Q: A lone proline stands out at this site, leading into an acidic loop of the target, a winged helix DNA-binding protein from Streptosporangiaceae. The binder is an antibody Fv, numbered sequentially along each chain.

Target: MSDDDTRPGDTQPDGTASDRHGPGGTAADRDVPDRHGPELGVPELDPVIHAQARLRVVATLNVLPDGDEMAFNSMKQLLGMTAGNLSVHLTKLEDAGYVRINKTHRGRTPVTFVALTKRGRLAFEEYTKAVRALLDNAGGRP

Starting antibody: VH: QVKLVESGGGVVQPGRSLRLSCEASGFISLNDSAHWVRQAPGKGLEWVAVILLFLGLKYYADSVKGRFTISRDNSKNTVFMQMDSLRAEDTAVYYCHRSVHRGGSYFDYWGQGTLVTVSS VL: DIQMTQSPSTLSASVGDRVTITCRASQFIGRTLAWYQQKPGKAPKLLIYKASKLESGVPSRFSGSGSETHFTLTISSLQPDDVATYYCQETRYLSFTFGQGTKVEIK

Computed backbone of the complex, before any changes:
């Protein structure tokens, strides 16, 4: 079953501009064309990332360098998720090409590792830009 | 390109509290993570905490869980660490550190540190 | 949980010597290892990440190698400016554990 979470992921406004270097780029931020929703000129949010669980997974993996793996059990523990819940969300991220899942064994013990792909890292970056643009339009901020 | 300045260190008695601040200037990305790393006098580096700036997700070393709280104010480009129930072993220079992914590269930025001394 | 053990604790060498520092992880960390240099009274400085990738601006006499649980930092020809304490750090887990450090001195 595909879970395309339709609830907006805007849980906290973020007042920090993040898509350009330097504090002096305020006017350019307002004028920069973004990937937009069709009617309002507001960027669409990636539905694979726009789910509380998957957003937390992607953000956590983004701390690591490209190609670096995190153990499934570590992620489960750190994120406070059940194994079944985490597995479902990782599969959705893998289907989108955003994570790579490596299932292997250490002796007779199965172990699973997860890495954020370059595509996943880019998608997360675009997601955060879209959220900031959405918040700026709603709040009228510079 | 990023510059980090810590503040809020000082001398306090055990059991008391301090609040550290780390203000960033230069390029700031919501995809960055911010860390506190400490170093007791004459000792090695010890990682303390990280905050993921976009969501505010937080992770702590076992030695400080329940006593320290990392937080941020993205509108001020500032990361904080509230340190409660301070102990003598918390005496250290506290560094603010940012990890940055950019263009397939991995960069880090460090502040100069702020000294916290916990003694009677 | 994960322990990072550096060897040796202190190293004395002459200018021009090849210097090797080792770091061992108590658990598999793949290639998610960083090396830092810290001079007295200064903040640490990243030298190497992903076990072998040189950070921008780091002299080419520094190199890193290893994977899984055994890693090395090599200074091909020790210079006076390299007198410092060196730390490895695992970056695979959200514990970010440092090794205890290796102090490098000139004889």
């Amino acid at each position: 079953m595909s879970d395309d979470d339709t609830r907006p992921g805007d849980t906290q406004p973020d007042g920090t501009a993040s898509d350009r270097h330097g504090p002096g780029g305020t006017a350019a931020d307002r004028d920069v064309p973004d990937r937009h929703g069709p009617e309002l000129g507001v960027p669409e949010l990636d539905p694979v990332i726009h789910a509380q669980a998957r957003l937390r997974v992607v953000a956590t993996l983004n701390v690591l360098p490209d190609g670096d793996e995190m153990a499934f059990n570590s992620m489960k523990q750190l994120l406070g998720m059940t194994a079944g819940n985490l597995s479902v969300h990782l599969t959705k991220l893998e289907d989108a090409g955003y994570v790579r899942i490596n299932k292997t064994h250490r002796g007779r013990t199965p172990v699973t590792f997860v890495a954020l792909t370059k595509r996943g890292r880019l998608a997360f970056e675009e997601y955060t830009k879209a959220v900031r643009a959405l918040l700026d339009n709603a709040g009228g901020r510079p | 390109q990023v510059k980090l300045v810590e503040s809020g260190g000082g001398v306090v008695q055990p059991g008391r509290s301090l609040r550290l601040s780390c203000e960033a200037s230069g390029f700031i990305s919501l995809n960055d993570s911010a860390h506190w790393v400490r170093q007791a006098p004459g000792k090695g580096l010890e990682w303390v905490a990280v905050i993921l700036l976009f969501l505010g997700l937080k992770y702590y070393a076992d030695s400080v869980k329940g006593r320290f709280t990392i937080s941020r104010d993205n509108s001020k480009n500032t990361v904080f660490m509230q340190m409660d129930s301070l102990r003598a072993e918390d005496t250290a220079v506290y560094y603010c550190h940012r990890s940055v992914h950019r263009g397939g590269s991995y960069f880090d930025y460090w502040g100069q540190g702020t000294l916290v001394t916990v003694s009677s | 949980d994960i322990q990072m053990t550096q060897s040796p604790s202190t190293l004395s060498a002459s200018v021009g010597d090849r210097v090797t520092i080792t770091c061992r992880a108590s658990q598999f960390i793949g290639r998610t290892l960083a090396w830092y240099q810290q001079k007295p009274g200064k903040a640490p400085k990243l030298l190497i990440y992903k076990a072998s990738k040189l950070e921008s601006g780091v002299p080419s006499r520094f190199s890193g190698s290893g994977s899984e649980t055994h890693f090395t930092l090599t200074i091909s020809s020790l210079q006076p400016d390299d007198v410092a304490t060196y730390y490895c750090q695992e970056t695979r887990y959200l514990s970010f554990t440092f090794g205890q450090g290796t102090k490098v001195e000139i004889k």

What kind of evidence is there?

A: Every structure and outcome here is a model's prediction, with no assay behind it.

Q: Is light p.Leu94Ile, in CDR-L3, likely to make the binder stickier toward the target?

A: No, likely unchanged. Leucine rests against target Val63, Met70 and Leu78, while isoleucine keeps the latter two. The pose shifts, adding hydrogen bonds elsewhere but separating heavy Phe54 from target Phe124. The parent sequence, meaning the best design so far, stays as it is.

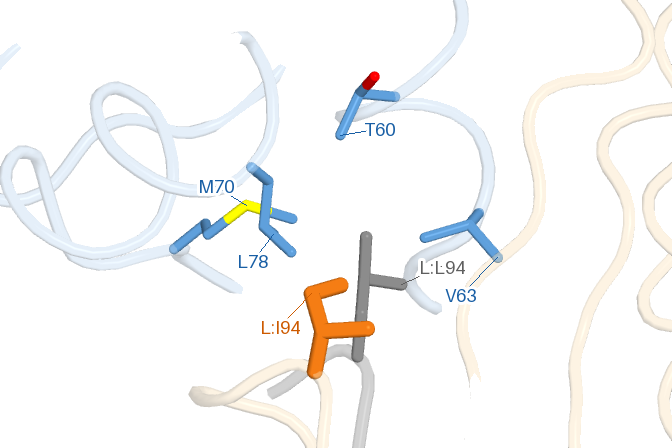
Light p.Leu94Ile, with the old side chain gray, the new one orange, and target Thr60, Val63, Met70 and Leu78 blue. In every panel, a dashed line is a polar contact in that particular model; the text goes by what most predictions agree on, which may be fewer bonds.

Q: Would you expect heavy p.Leu57Asp, in CDR-H2, to help this binder engage the target?

A: Yes, it should help. Leucine merely leans on target Arg56, whereas aspartate forms a salt bridge with it, a plausible source of the gain. The pose also moves, adding hydrogen bonds from the heavy Gly103 backbone to target Glu125 and from light Thr91 to target Asp68. This swap enters the parent sequence.

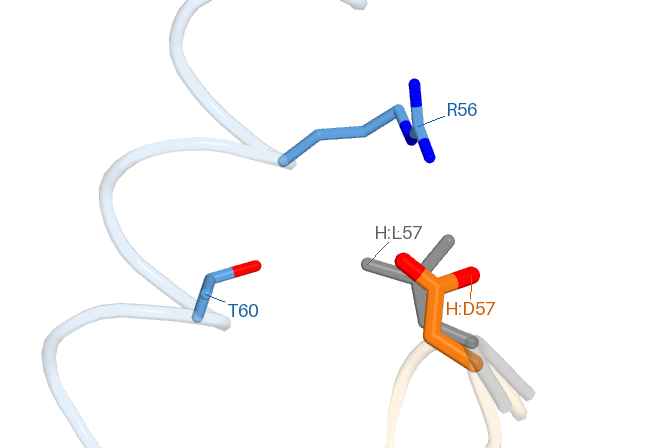
Heavy p.Leu57Asp beside target Arg56 and Thr60.

Q: Gain, loss or no change from heavy p.Leu55Asp with light p.Arg92Gln?

A: A large predicted loss. In the parent sequence, the CDR-H2 leucine touches target Leu55 and Arg56, and the CDR-L3 arginine lies against target Phe113. The variant cannot be placed reliably. Putting a charge beside a leucine may be costly, but neither swap can be blamed alone.

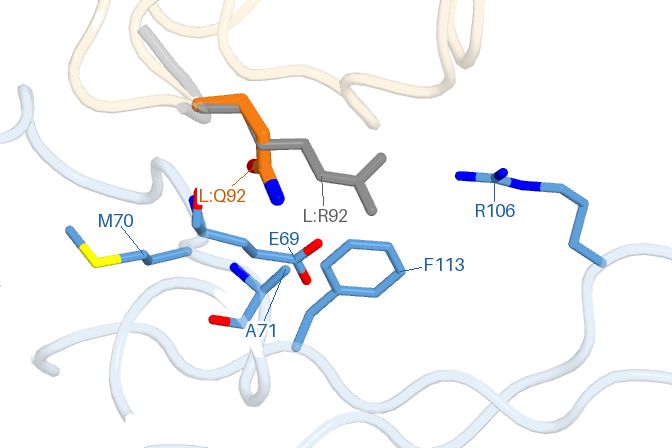
Light p.Arg92Gln overlaid on the earlier pose, near target Glu69, Ala71 and Phe113.

Q: Is light p.Thr32Ser, in CDR-L1, likely to make the binder stickier?

A: No, likely about the same. Threonine sits against target Asp68 and Glu69 in the acidic loop, and serine only grazes them, so the missing methyl group seems to matter little.

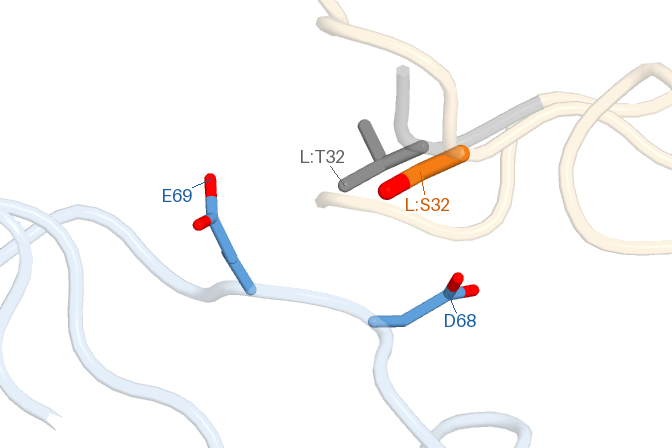
Light p.Thr32Ser beside target Asp68 and Glu69.

Q: Would you expect heavy p.Arg102His, in CDR-H3, to help engagement?

A: No, predicted engagement seems unaffected. Both side chains hardly reach target Glu125, so there is apparently no salt bridge to lose.

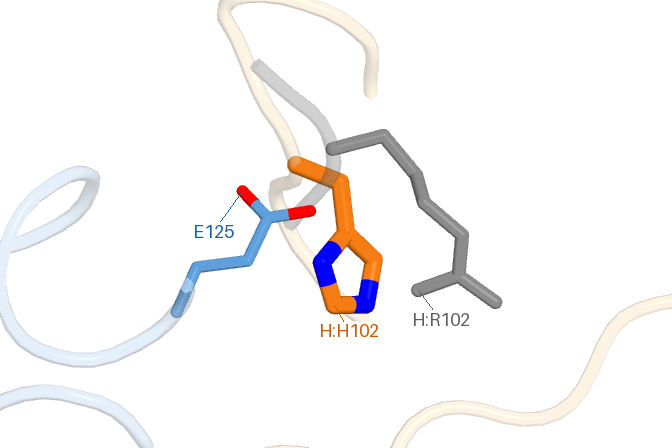
Heavy p.Arg102His near target Glu125.

Q: Gain, loss or no change from light p.Arg31Ile, in CDR-L1?

A: No change is predicted. Arginine and isoleucine each just brush target Asp68, which suggests a peripheral position.

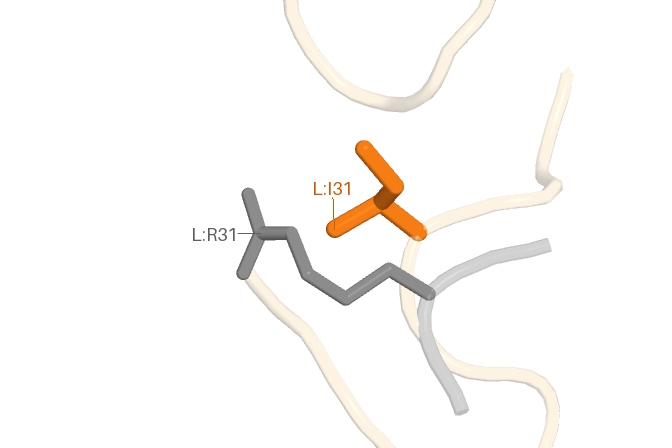
Light p.Arg31Ile, with no target residue near enough to draw.

Q: Are heavy p.Phe54Trp and light p.Lys50Gln together likely to make it stickier?

A: No, likely less sticky. The CDR-H2 phenylalanine nestles among target Leu55, Phe124, Tyr127, Thr128 and Val131. Tryptophan loses Thr128, and heavy Leu30 and Asn31 lose contact with target Arg132 and Glu125, respectively. In CDR-L2, glutamine keeps lysine's contact with target Gly67 and adds a hydrogen bond to its backbone. The larger ring may fit less well, though this step doesn't separate the swaps.

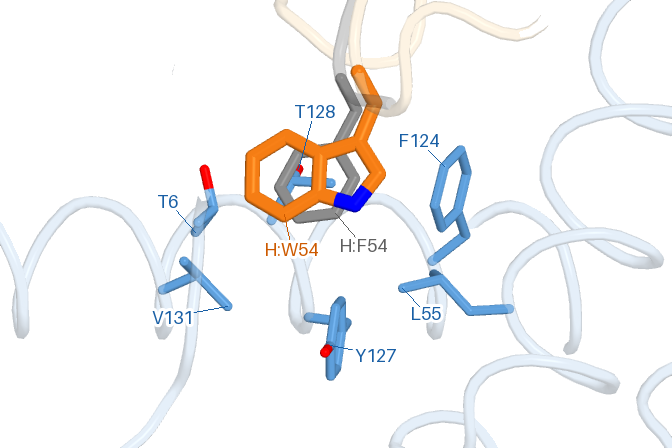
Heavy p.Phe54Trp among target Leu55, Phe124, Tyr127, Thr128 and Val131.

Q: Would you expect heavy p.Ser33Phe, in CDR-H1, to help?

A: No, it should hinder engagement severely. Serine lightly touches target Val63, and with phenylalanine no dependable pose emerges. There is probably too little room for a ring against this helix.

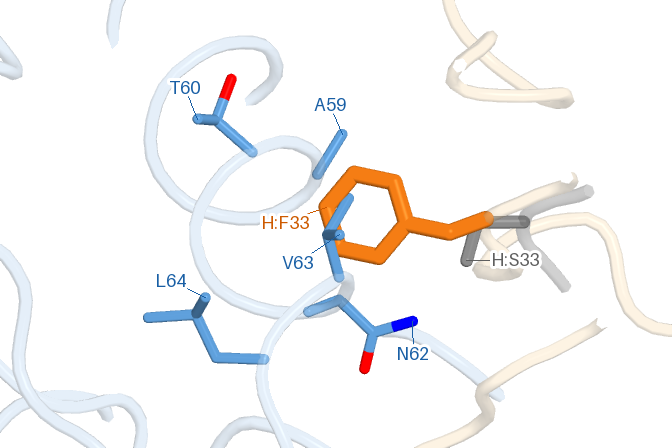
Heavy p.Ser33Phe overlaid on the earlier pose, near target Ala59, Asn62 and Val63.

Q: Gain, loss or no change from heavy p.Leu55Thr?

A: A predicted gain. The binder's leucine presses on target Leu55 and Arg56, while the smaller threonine only skims target Leu55 and Ala59. These contacts don't explain the improvement. Threonine joins heavy Asp57 in the parent sequence.

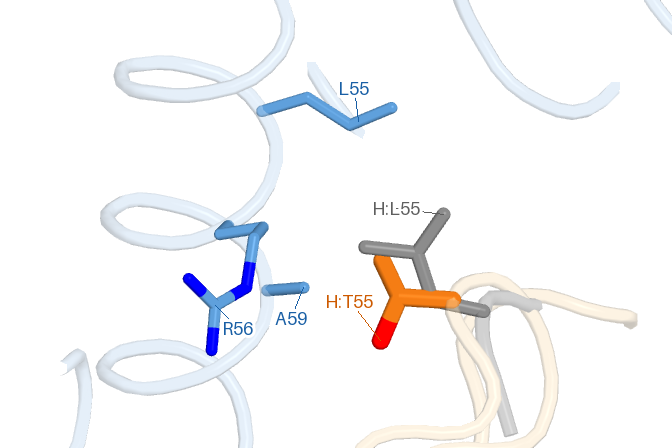
Heavy p.Leu55Thr beside target Leu55, Arg56 and Ala59.

Q: Is heavy p.Gly104Leu, in CDR-H3, likely to make the binder stickier?

A: No, likely unchanged. Glycine scarcely meets target Lys118, whereas leucine settles against both it and target Leu122. The extra contact brings no evident benefit, so glycine stays.

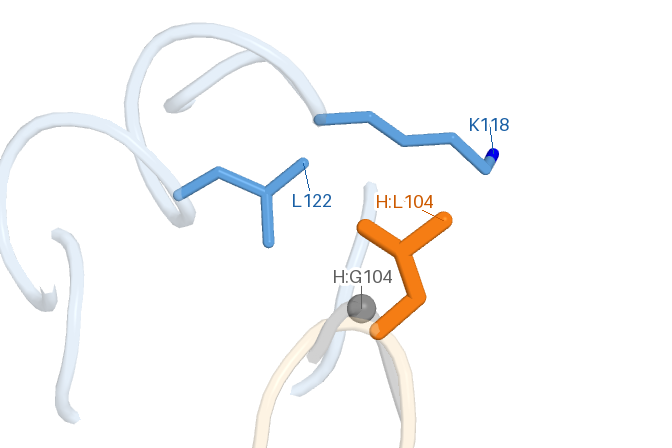
Heavy p.Gly104Leu beside target Lys118 and Leu122.

Q: Would you expect light p.Thr32Lys to help engagement?

A: No, it should hinder it greatly. Threonine contacts target Asp68 and Glu69, but lysine keeps only Asp68 and forms no salt bridge. The pose shifts, heavy His101 loses its hydrogen bond to the target Leu64 backbone, and light Tyr49 leaves target Pro65. Since serine is tolerated, lysine's length may outweigh its complementary charge.

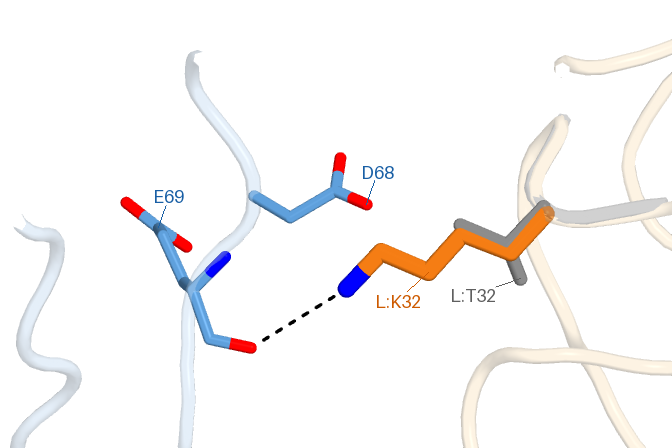
Light p.Thr32Lys near target Asp68 and Glu69, with the old binder overlaid on the new pose.

Q: Gain, loss or no change from light p.Leu94Asp?

A: A large computed loss. Leucine lies against target Met70 and Leu78, and the aspartate variant has no trustworthy placement. Given that isoleucine is tolerated, this greasy patch appears to need a hydrophobic partner.

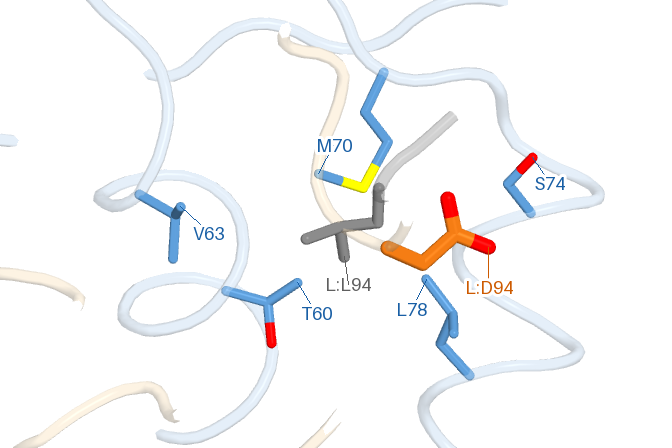
Light p.Leu94Asp overlaid on the earlier pose, near target Val63, Met70 and Leu78.

Q: Are heavy p.Leu30Phe and light p.Tyr93Val likely to make it stickier?

A: No, likely much the same. In CDR-H1, phenylalanine rests on target Arg132, which leucine only grazes. In CDR-L3, valine gives up tyrosine's contact with target Ala71 and just brushes target Ser74 and Leu78 as the pose shifts. The effects may cancel or both be small, and neither swap is kept.

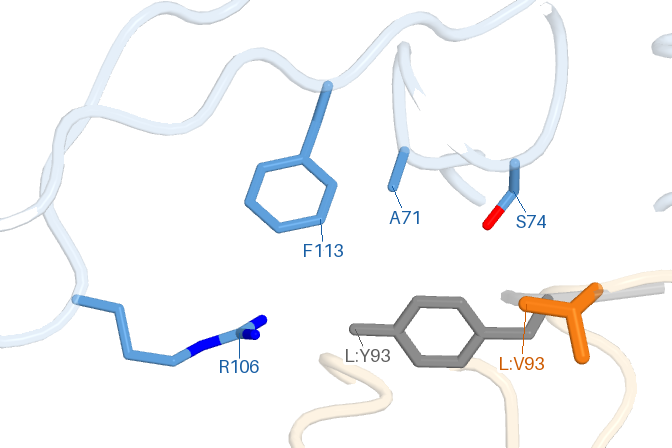
Light p.Tyr93Val near target Ala71, Ser74, Arg106 and Phe113.

Q: Would you expect light p.Thr91Asp, in CDR-L3, to help?

A: No, it should hinder engagement badly. Threonine hydrogen-bonds to target Asp68, whereas aspartate leaves the pose uncertain. Replacing a hydrogen-bond donor with a second carboxylate probably creates repulsion.

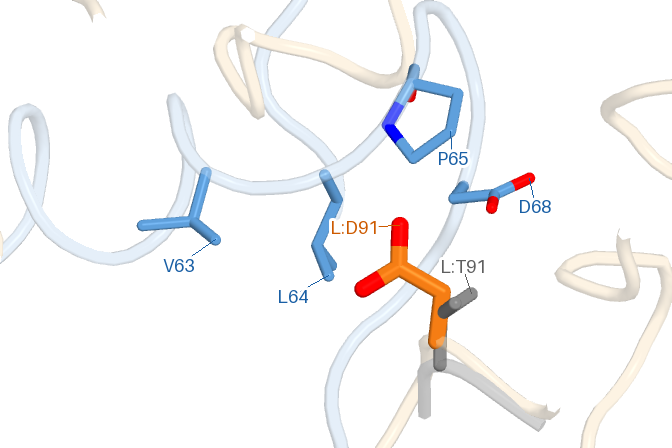
Light p.Thr91Asp overlaid on the earlier pose, near target Val63, Leu64, Pro65 and Asp68.

Q: Gain, loss or no change from heavy p.Tyr59Trp with light p.Lys50Ala?

A: A predicted gain, and both enter the parent sequence. In CDR-H2, tryptophan covers target Leu78 as tyrosine does. Lysine leans on target Gly67, while alanine only skims target Asp66, Gly67 and Asp68. Light Leu94 also picks up target Ser74. The broader ring or the reduced bulk beside the loop could be responsible, as neither swap is tested alone.

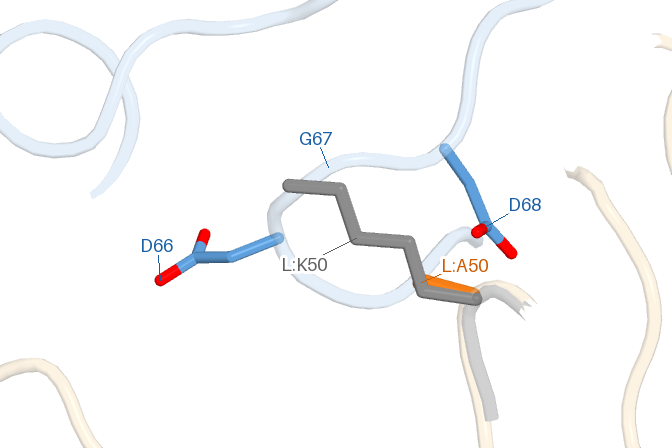
Light p.Lys50Ala beside target Asp66, Gly67 and Asp68.

Q: Which design comes out best overall?

A: The one carrying heavy p.Leu55Thr, p.Leu57Asp and p.Tyr59Trp with light p.Lys50Ala. It is predicted to bind far better than the start, and its interface is modelled with confidence.

Final antibody: VH: QVKLVESGGGVVQPGRSLRLSCEASGFISLNDSAHWVRQAPGKGLEWVAVILLFTGDKWYADSVKGRFTISRDNSKNTVFMQMDSLRAEDTAVYYCHRSVHRGGSYFDYWGQGTLVTVSS VL: DIQMTQSPSTLSASVGDRVTITCRASQFIGRTLAWYQQKPGKAPKLLIYAASKLESGVPSRFSGSGSETHFTLTISSLQPDDVATYYCQETRYLSFTFGQGTKVEIK

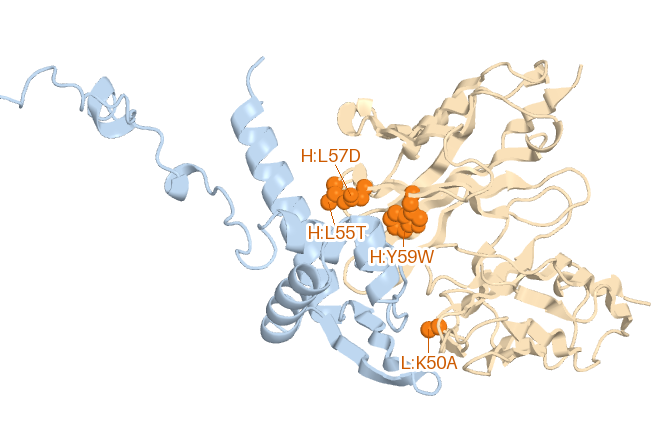
The whole final complex, with the target pale blue, the binder pale orange, and side chains that differ from the start as orange spheres.

Q: What does this target want from a binder?

A: The predictions favor hydrophobic cover for its nonpolar patches: heavy Phe54 among target Leu55, Tyr127 and Val131, heavy Leu52 and light Phe96 on target Val63, and heavy Trp59 and light Leu94 on target Leu78. Beside target Arg56, they favor aspartate at heavy 57 and threonine over leucine at heavy 55.

Around target Pro65 and the acidic loop, heavy His101 hydrogen-bonds to the target backbone and light Arg92 pairs with target Glu69, though no step isolates either. The predictions also favor keeping heavy 33 and light 32 small, and avoiding aspartate at light 91 and 94, where a hydrogen-bond donor and an aliphatic side chain, respectively, appear to suit the target.